The target is riboflavin kinase from Metazoa.

Target sequence: MISVLPLLVSGKVVKGFGRGGKDLGCPTANLDDEVLENLPKSLICGVYYGLARVGNGEVYKTALSIGLNPHYGNERKTLEVHLIDFHVADFYGSEIRVLIVGFIREMTAFISLDHLKAAIANDIAVSKEELPAELVDKFKIEYFSE

Starting antibody Fv, numbered sequentially along each chain: VH: DVQLQESGPSLVKPSQTLSLTCSVTGDSMSFPNWSWIRKFPGNRLEYMGYVRYFTPPKYNPSLKSRISITRDTSKNQYYLDLNSVTTEDTATYYCANFQLRYWGQGTLVTVSA VL: DIVLTQSPATLSVTPGNSVSLSCRASQSISPFLHWYQQKSHESPRLLIKAASERVSGIPSRFSGSGSGTDFTLSINSVETEDFGMYFCQQYLGLKFTFGGGTKLEIK

Co-folded model of the target and the binder:
Amino acid sequence: MISVLPLLVSGKVVKGFGRGGKDLGCPTANLDDEVLENLPKSLICGVYYGLARVGNGEVYKTALSIGLNPHYGNERKTLEVHLIDFHVADFYGSEIRVLIVGFIREMTAFISLDHLKAAIANDIAVSKEELPAELVDKFKIEYFSE
Amino acid sequence: DVQLQESGPSLVKPSQTLSLTCSVTGDSMSFPNWSWIRKFPGNRLEYMGYVRYFTPPKYNPSLKSRISITRDTSKNQYYLDLNSVTTEDTATYYCANFQLRYWGQGTLVTVSA
Amino acid sequence: DIVLTQSPATLSVTPGNSVSLSCRASQSISPFLHWYQQKSHESPRLLIKAASERVSGIPSRFSGSGSGTDFTLSINSVETEDFGMYFCQQYLGLKFTFGGGTKLEIK
């Protein structure tokens, strides 16, 4: 058995199909379909923590989700990245490099916006706790030095 | 489908180390996070900790000085070592996946002189 | 530490009647709560995830509700195979704790 994580993916930031960044209070990025077609089939849908870099900018911690888009009949995977402490205003069309590091939880159907916001806050807290500075520095060298 | 099975001694003497093995088979083996849980007499469940692939294991703080969870991915096995046991460590021990969706059948370990 | 308090400790019911089992958290954990059933000599079985989402294959007589600190597992028209232990479990921040359990027994 060989683990599929950590997994490095790269693509372009596109508009999302579900949870909007304004309603969630944090910036989100969706990756284009070419990235999604190359994800390992063993990578289950769920919420993950990891690292991301937009363009040639700084590396940020992320909480990200891999899901199926019910708007398209659940046939297309989505990869939605929540950039933690990211404050750059216009990033659609930018290149993004994402390192998917570990699993947080299964996807959940939320009954309210308040539950969704609480879930995102928890995912962010987990990402921060699971990515201490020493590990982030190691991953920057291995995956983000170019 | 994932299948889990615990193995190890059913009787351990006080002050010794309790050592258990979890053998895992099935489709979800690519996910590296696996847990140990125990159930005391009187039906109280305690989450003990889990092993992670690229970072150190994470343990229940109440066990931190005594517990070790390790893995051998070539054998698809995960291990629990609990040091310096007392009669209060008598419990049924379960391994489970990280999401606690799939559980082993459990193994009763009695700590007795 | 997040403490989960389940009540009652024991609930006696005649088959066919409906029951509600309570789980109260020491802080808000919504919606990060699972419900498990454990029958004698069996491992725990996940019934409800994320407070209200029934796991595939679980009978529709089981339902979960609640938010914040207060959560309920409801069993509509209890059947004889439903007797056993029921546990809630929270997973906020990947820090897992269990409630003390409710024993559902025949009256």
């Amino acid at each position: 058995m060989i683990s599929v994580l950590p997994l490095l993916v790269s693509g372009k930031v596109v508009k999302g199909f579900g949870r909007g960044g304004k309603d969630l209070g944090c910036p989100t990025a969706n990756l284009d379909d070419e990235v999604l077609e190359n994800l390992p089939k063993s990578l289950i849908c769920g919420v993950y923590y990891g690292l991301a870099r937009v363009g040639n900018g700084e590396v940020y911690k992320t909480a990200l989700s891999i899901g199926l888009n019910p708007h398209y009949g659940n046939e297309r995977k989505t990869l939605e990245v929540h950039l933690i402490d990211f404050h750059v205003a216009d990033f659609y069309g930018s290149e993004i490099r994402v390192l998917i590091v570990g699993f947080i939880r299964e996807m959940t159907a939320f009954i309210s916006l308040d539950h969704l916001k609480a879930a995102i806050a928890n995912d962010i807290a987990v990402s921060k706790e699971e990515l201490p500075a020493e590990l982030v520095d190691k991953f920057k060298i291995e995956y983000f030095s170019e | 489908d994932v299948q889990l099975q615990e193995s190890g001694p059913s009787l351990v003497k006080p002050s010794q180390t309790l050592s258990l093995t979890c053998s895992v088979t099935g489709d979800s083996m690519s996910f590296p996070n696996w847990s140990w849980i125990r159930k005391f007499p009187g039906n109280r469940l305690e989450y003990m900790g889990y092993v992670r692939y690229f970072t150190p294991p994470k343990y229940n703080p109440s066990l931190k000085s005594r517990i070790s969870i390790t893995r051998d991915t070539s054998k698809n096995q995960y291990y629990l070592d609990l040091n310096s046991v007392t009669t209060e460590d008598t419990a049924t021990y379960y391994c489970a996946n990280f999401q606690l969706r799939y559980w082993g059948q459990g193994t009763l370990v009695t700590v007795s002189a | 530490d997040i403490v989960l308090t389940q009540s009652p400790a024991t609930l006696s019911v005649t088959p066919g009647n409906s029951v509600s089992l309570s789980c109260r958290a020491s802080q808000s954990i919504s919606p990060f709560l699972h419900w498990y059933q454990q029958k004698s000599h069996e491992s725990p079985r996940l019934l409800i995830k994320a407070a209200s989402e029934r796991v595939s294959g679980i009978p529709s007589r089981f339902s979960g509700s609640g938010s914040g600190t207060d959560f309920t597992l409801s069993i509509n028209s209890v059947e004889t195979e439903d007797f056993g232990m029921y546990f809630c479990q929270q997973y906020l921040g990947l820090k897992f704790t269990f409630g003390g359990g409710t024993k559902l027994e025949i009256k």

Every structure and effect described here is a computed prediction about the interface, not a measurement.

## Mutant 1

Q: What happens with VH F31Y (CDR-H1), VH F54D (CDR-H2) and VL L94S (CDR-L3)?

A: Predicted binding is far weaker, and the starting design remains the parent. In that design, VH Phe31 rests on target Ile44 and Phe103, VH Phe54 on target Leu5 and Pro6, and VL Leu94 on target Ile104 and Val126. The mutant cannot be placed reliably. Each edit brings polarity to a hydrophobic contact, a plausible cause, though none is isolated.

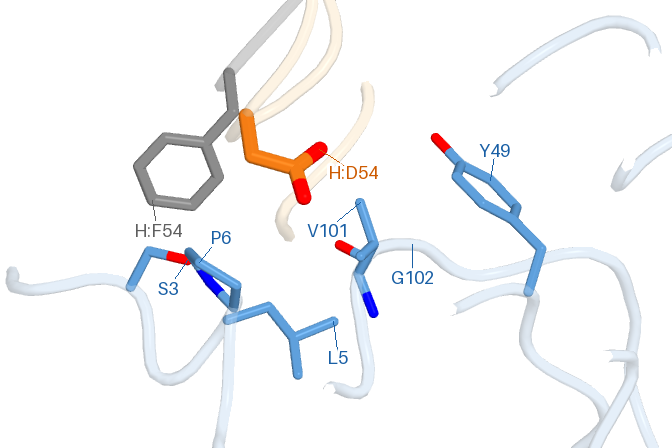
VH F54D laid onto the parent's pose near target Leu5, Pro6 and Val101, with the old side chain gray, the new orange and target residues blue. In every panel, a dashed line is a polar contact in that particular model; the text counts only contacts that most of the models share.

## Mutant 2

Q: What does VH S30G do in CDR-H1?

A: Predicted binding is about the same, so the parent stays. Serine only grazes the target's N-terminal loop and Ser42, and glycine grazes target Val4 and Phe103. The side chain seems to contribute little here.

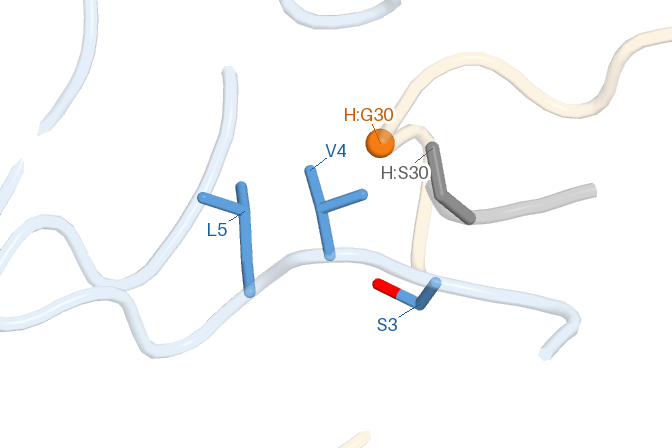
VH S30G near target Ser3, Val4 and Leu5, with the parent laid onto the mutant's pose.

## Mutant 3

Q: How does VH T55R (CDR-H2) fare with VL P31V (CDR-L1)?

A: This mutant is predicted to bind far more tightly and becomes the parent. VH Thr55 hardly reaches target Leu135, whereas arginine hydrogen-bonds to the backbone of target Glu129 and lies against Glu130 and Pro132. VL Val31 keeps proline's contact with target Phe110. A long, positive side chain beside an acidic patch is an appealing explanation, but the edits share the credit.

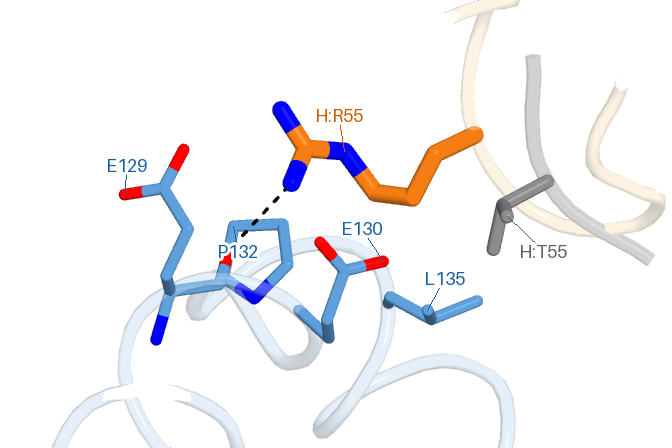
VH T55R beside target Glu129, Glu130, Pro132 and Leu135.

## Mutant 4

Q: What follows from VH P32Q (CDR-H1) and VH Q99P (CDR-H3)?

A: Predicted binding hardly changes, and neither edit is kept. VH Pro32 only brushes target Ser3, while glutamine contacts target Leu5 and hydrogen-bonds to its backbone. VH Pro99 meets target Phe103 as glutamine does, but neighbouring VH Phe98 loses that contact. Gains and losses may cancel.

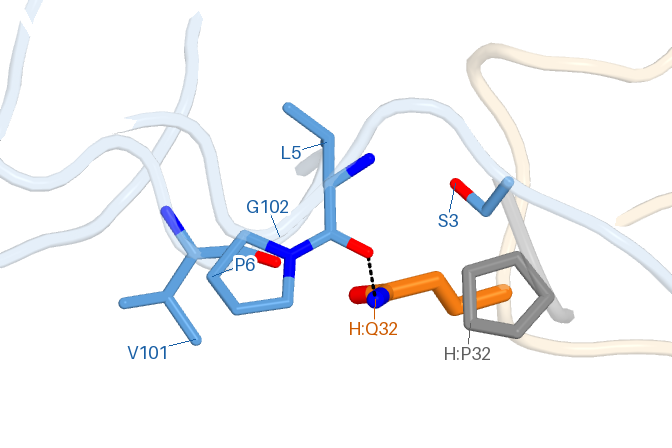
VH P32Q near target Ser3, Leu5 and Val101.

## Mutant 5

Q: What about VH F31Y with VH R52Y (CDR-H2)?

A: The mutant is a far poorer predicted binder and is dropped. VH Phe31 nestles among target Leu5, Ile44, Tyr48 and Phe103, where tyrosine holds no lasting contact. VH Arg52 forms a salt bridge with target Glu130, which uncharged tyrosine cannot replace. Either loss could be responsible.

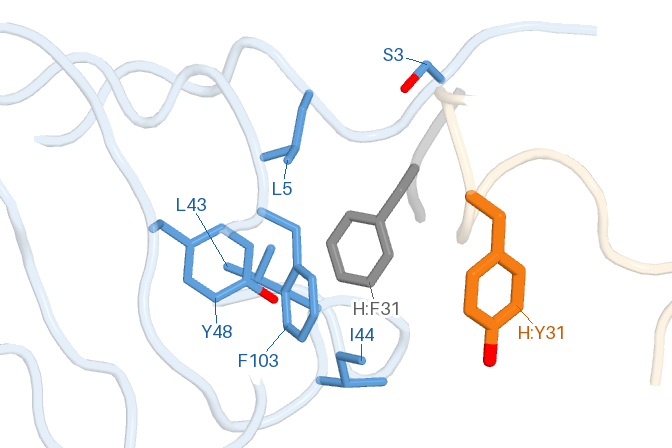
VH F31Y near target Leu5, Ile44, Tyr48 and Phe103.

## Mutant 6

Q: What does VH P32Q do alone?

A: It is predicted to bind more weakly, so the parent stands. Glutamine adds hydrogen bonds to the backbone of target Leu5 and Val101, yet VH Phe98 leaves target Phe103 and VL Phe32 leaves target Arg105. Proline's rigid ring may shape the loop in a way that outweighs those bonds.

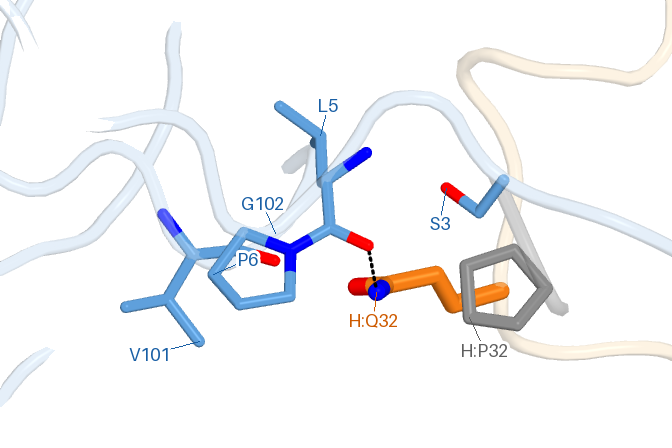
VH P32Q beside target Leu5, Pro6 and Val101.

## Mutant 7

Q: What is the effect of VL F32Y in CDR-L1?

A: Predicted binding is much weaker, and the edit is discarded. VL Phe32 sits among target Arg105, Phe110, Ala119 and Asn122. With tyrosine, no dependable binding position emerges. The site may lack room or a partner for the added hydroxyl.

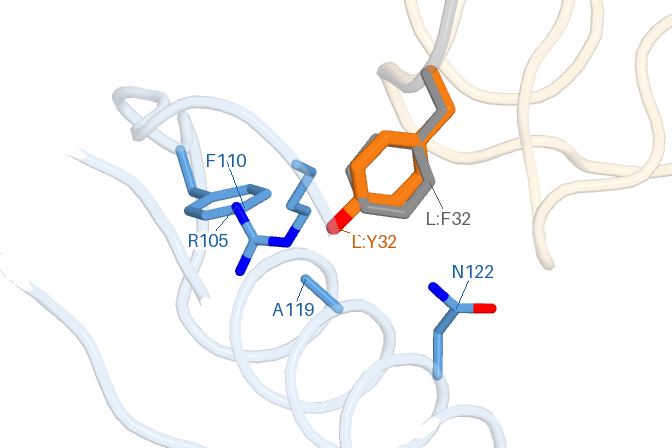
VL F32Y laid onto the parent's pose among target Arg105, Phe110, Ala119 and Asn122.

## Mutant 8

Q: How do VH R52F and VH Q99S fare together?

A: The mutant is predicted to bind far more weakly and is set aside. The edits remove the side chains that pair with target Glu130 and lean on target Phe103, and the modelled complex is uncertain. Both mutants lacking VH Arg52 fare badly, suggesting that its charge matters, although each carries another edit.

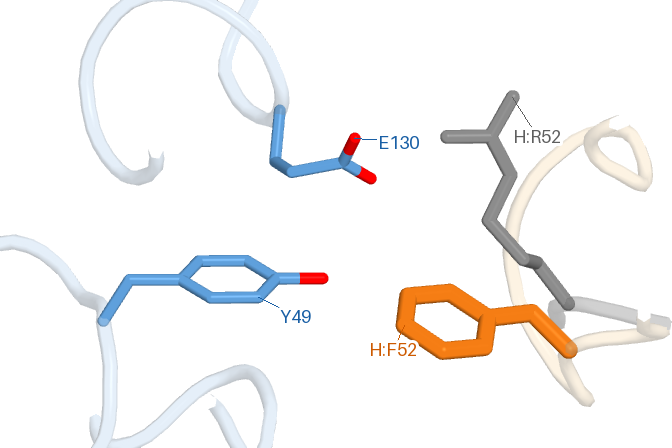
VH R52F near target Tyr49 and Glu130.

## Mutant 9

Q: What does VL G93L change in CDR-L3?

A: Predicted binding stays level, and the parent is retained. Leucine preserves glycine's backbone hydrogen bond to target Asn122 and adds side-chain contact with it. Leaning on this polar residue apparently gains little.

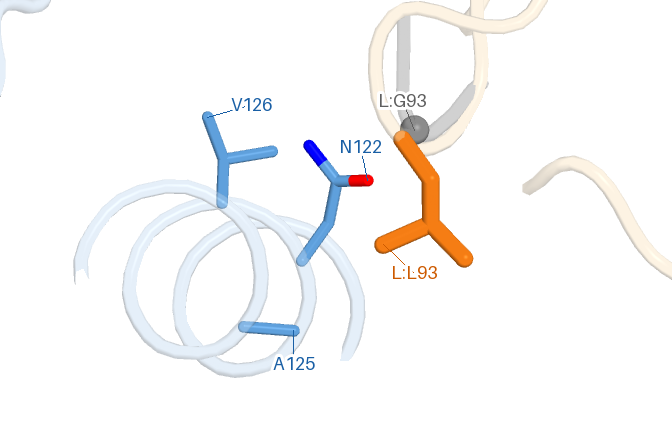
VL G93L beside target Asn122, Ala125 and Val126.

## Mutant 10

Q: What if VL G93L joins VL L92Y (CDR-L3) and VH F54V?

A: This is a better predicted binder, and all three edits enter the parent. VH Phe54 touches target Pro6, Val101, Leu135 and Phe139, while the smaller valine covers Leu5, Pro6 and Val101. Next door, VH Arg55 shifts to form a salt bridge with target Glu130 and lie against Tyr49, perhaps using the freed space. VL Tyr92 and Leu93 both contact target Asn122. Since G93L alone is neutral, the gain probably involves the other edits.

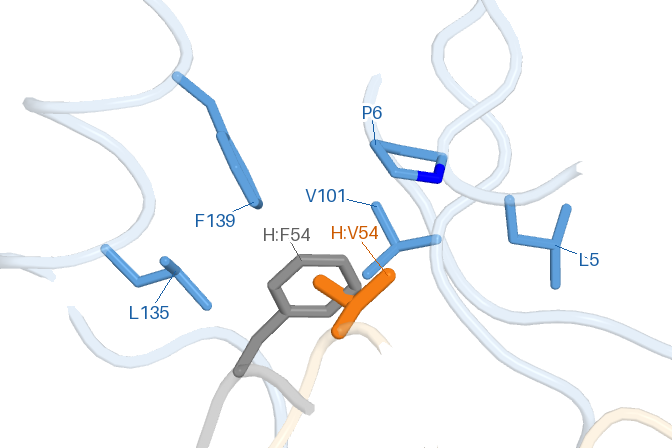
VH F54V among target Leu5, Pro6, Val101, Leu135 and Phe139.

## Mutant 11

Q: What does VH Q99P do alone?

A: Predicted binding is stronger, making this the new parent. Glutamine touches target Phe103 and Glu106, and proline keeps only Glu106. Elsewhere, VH Met29 gains target Ile44, and VH Ser30 hydrogen-bonds to the backbone of target Ile2 and Ser42. Local contacts do not explain the gain; proline may stiffen CDR-H3 and help the antibody settle.

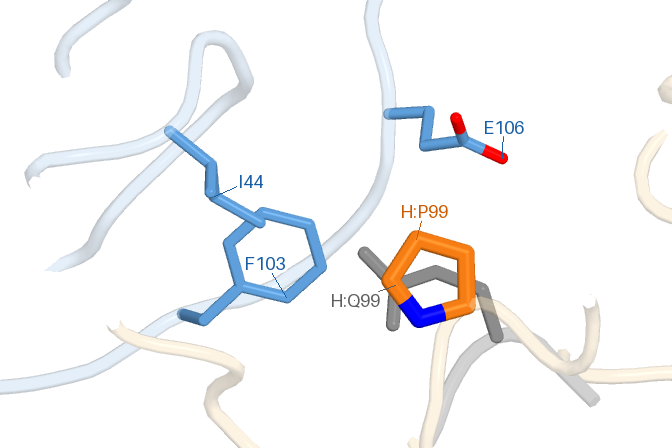
VH Q99P near target Ile44, Phe103 and Glu106.

## Mutant 12

Q: How does VH P32Q fare in this parent?

A: The mutant is a poorer predicted binder and is not kept. VH Pro32 now rests on target Ile44 and Phe103, but glutamine holds only Ile44. VH Met29 also loses target Ser42 and Ile44. A compact, nonpolar ring seems to suit this patch better than a flexible amide.

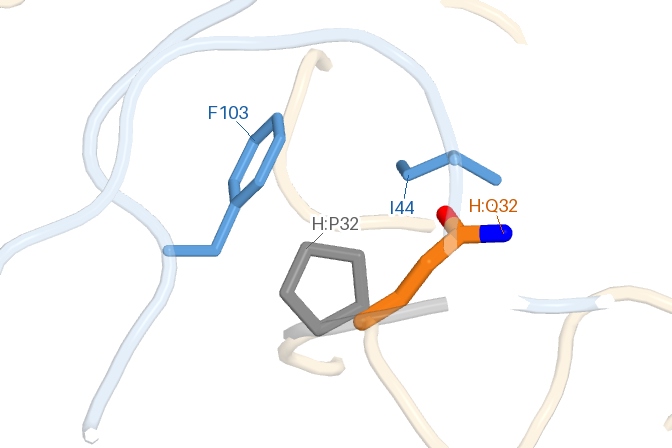
VH P32Q beside target Ile44 and Phe103.

## Mutant 13

Q: What comes of VH S30Y with VH R55G and K58R in CDR-H2?

A: Predicted binding weakens, so the parent remains. VH Tyr30 gains target Val4 and Leu5 but gives up serine's hydrogen bond to Ile2. Glycine forfeits all of VH Arg55's contacts with target Tyr49, Glu130 and Leu135. VH Arg58 preserves lysine's salt bridge to target Glu130. Losing Arg55 is a likely cause, though not isolated.

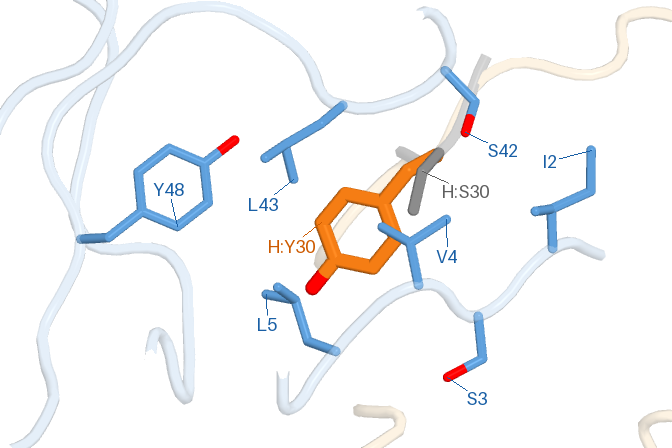
VH S30Y near target Ile2, Val4, Leu5 and Ser42.

## Mutant 14

Q: What happens with VL S30D (CDR-L1) and VL Y92T?

A: The mutant is predicted to bind about as tightly as the parent, which stays. VL Ser30 skims a target helix, where aspartate hydrogen-bonds to His115 and touches Ala118. Threonine, shorter than VL Tyr92, nearly loses target Asn122. The changes may offset each other, or both may matter little.

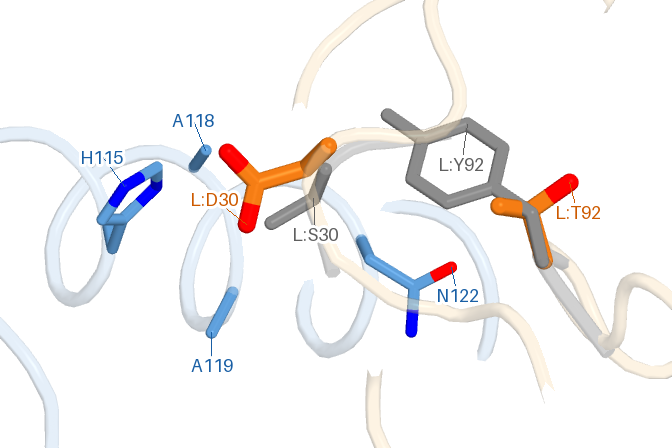
VL S30D and Y92T along target His115, Ala118, Ala119 and Asn122.

## Mutant 15

Q: How do VH S30Y, VH R55S and VL F32M combine?

A: They give a poorer predicted binder, and none is kept. VH Tyr30 lies on target Val4 and Ser42 without serine's hydrogen bonds. VH Ser55 hydrogen-bonds to target Tyr49 but lacks arginine's salt bridge to Glu130. VL Met32 keeps target Ala119 and Asn122 while losing Arg105. As in mutant 13, Tyr30 accompanies the loss of Arg55, so their effects cannot be separated.

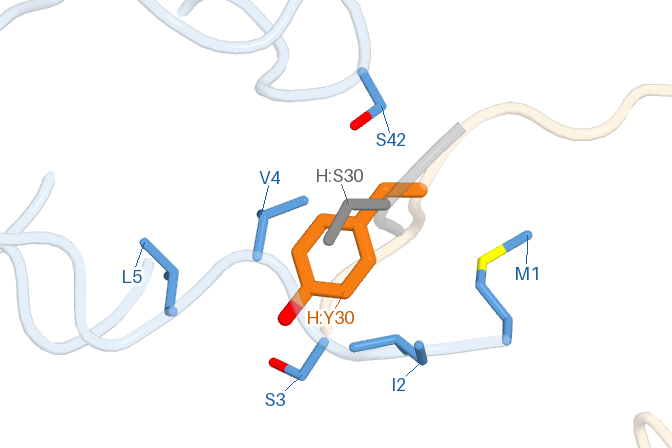
VH S30Y near target Ile2, Val4 and Ser42.

## Mutant 16

Q: What does VL F32M do alone?

A: Predicted binding is essentially unchanged, and the parent stays. Methionine keeps phenylalanine's contacts with target Arg105 and Asn122, though not Ala119. A flexible, nonpolar side chain evidently can substitute, which points to the VH edits as the problem in mutant 15.

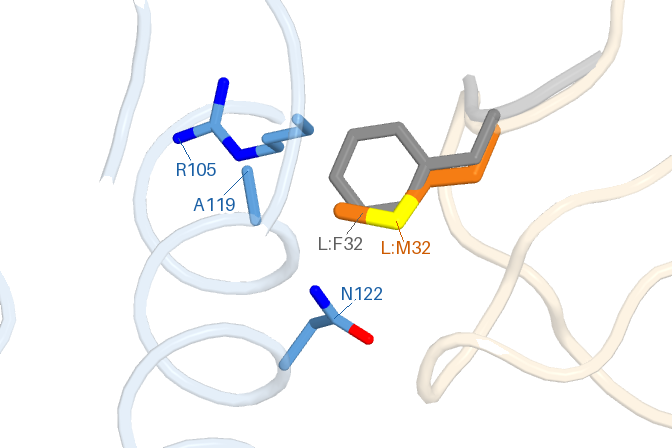
VL F32M among target Arg105, Ala119 and Asn122.

## The resulting design

The best design is mutant 11, predicted to bind far more tightly than the start. It carries VH F54V, T55R and Q99P, with VL P31V, L92Y and G93L.

Final sequence: VH: DVQLQESGPSLVKPSQTLSLTCSVTGDSMSFPNWSWIRKFPGNRLEYMGYVRYVRPPKYNPSLKSRISITRDTSKNQYYLDLNSVTTEDTATYYCANFPLRYWGQGTLVTVSA VL: DIVLTQSPATLSVTPGNSVSLSCRASQSISVFLHWYQQKSHESPRLLIKAASERVSGIPSRFSGSGSGTDFTLSINSVETEDFGMYFCQQYYLLKFTFGGGTKLEIK

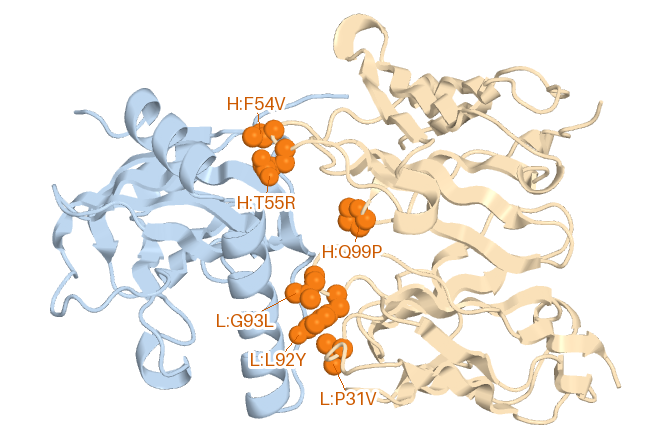
The whole final complex, with the target pale blue, the antibody pale orange and side chains that differ from the start as orange spheres.

## What the target wants

The predictions favor positive side chains around target Glu130, supplied by VH Arg52, Arg55 and Lys58. They favor nonpolar ones on the hydrophobic patches: VH Pro32 and Phe98 against target Phe103, VH Val54 against target Leu5, Pro6 and Val101, and VL Leu94 against target Ile104 and Val126. Proline is preferred to glutamine at VH 99.

Near target Arg105 and Asn122, VL 32 accepts phenylalanine or methionine. VL 93 bonds to target Asn122 through its backbone, whether glycine or leucine.

The clearest edits to avoid are VL F32Y and VH P32Q, each predicted to weaken binding on its own. Replacing VH Arg52 or Arg55, adding polarity at VH 31, VH 54 or VL 94, and placing tyrosine at VH 30 also look unfavorable, though that evidence comes only from combined edits.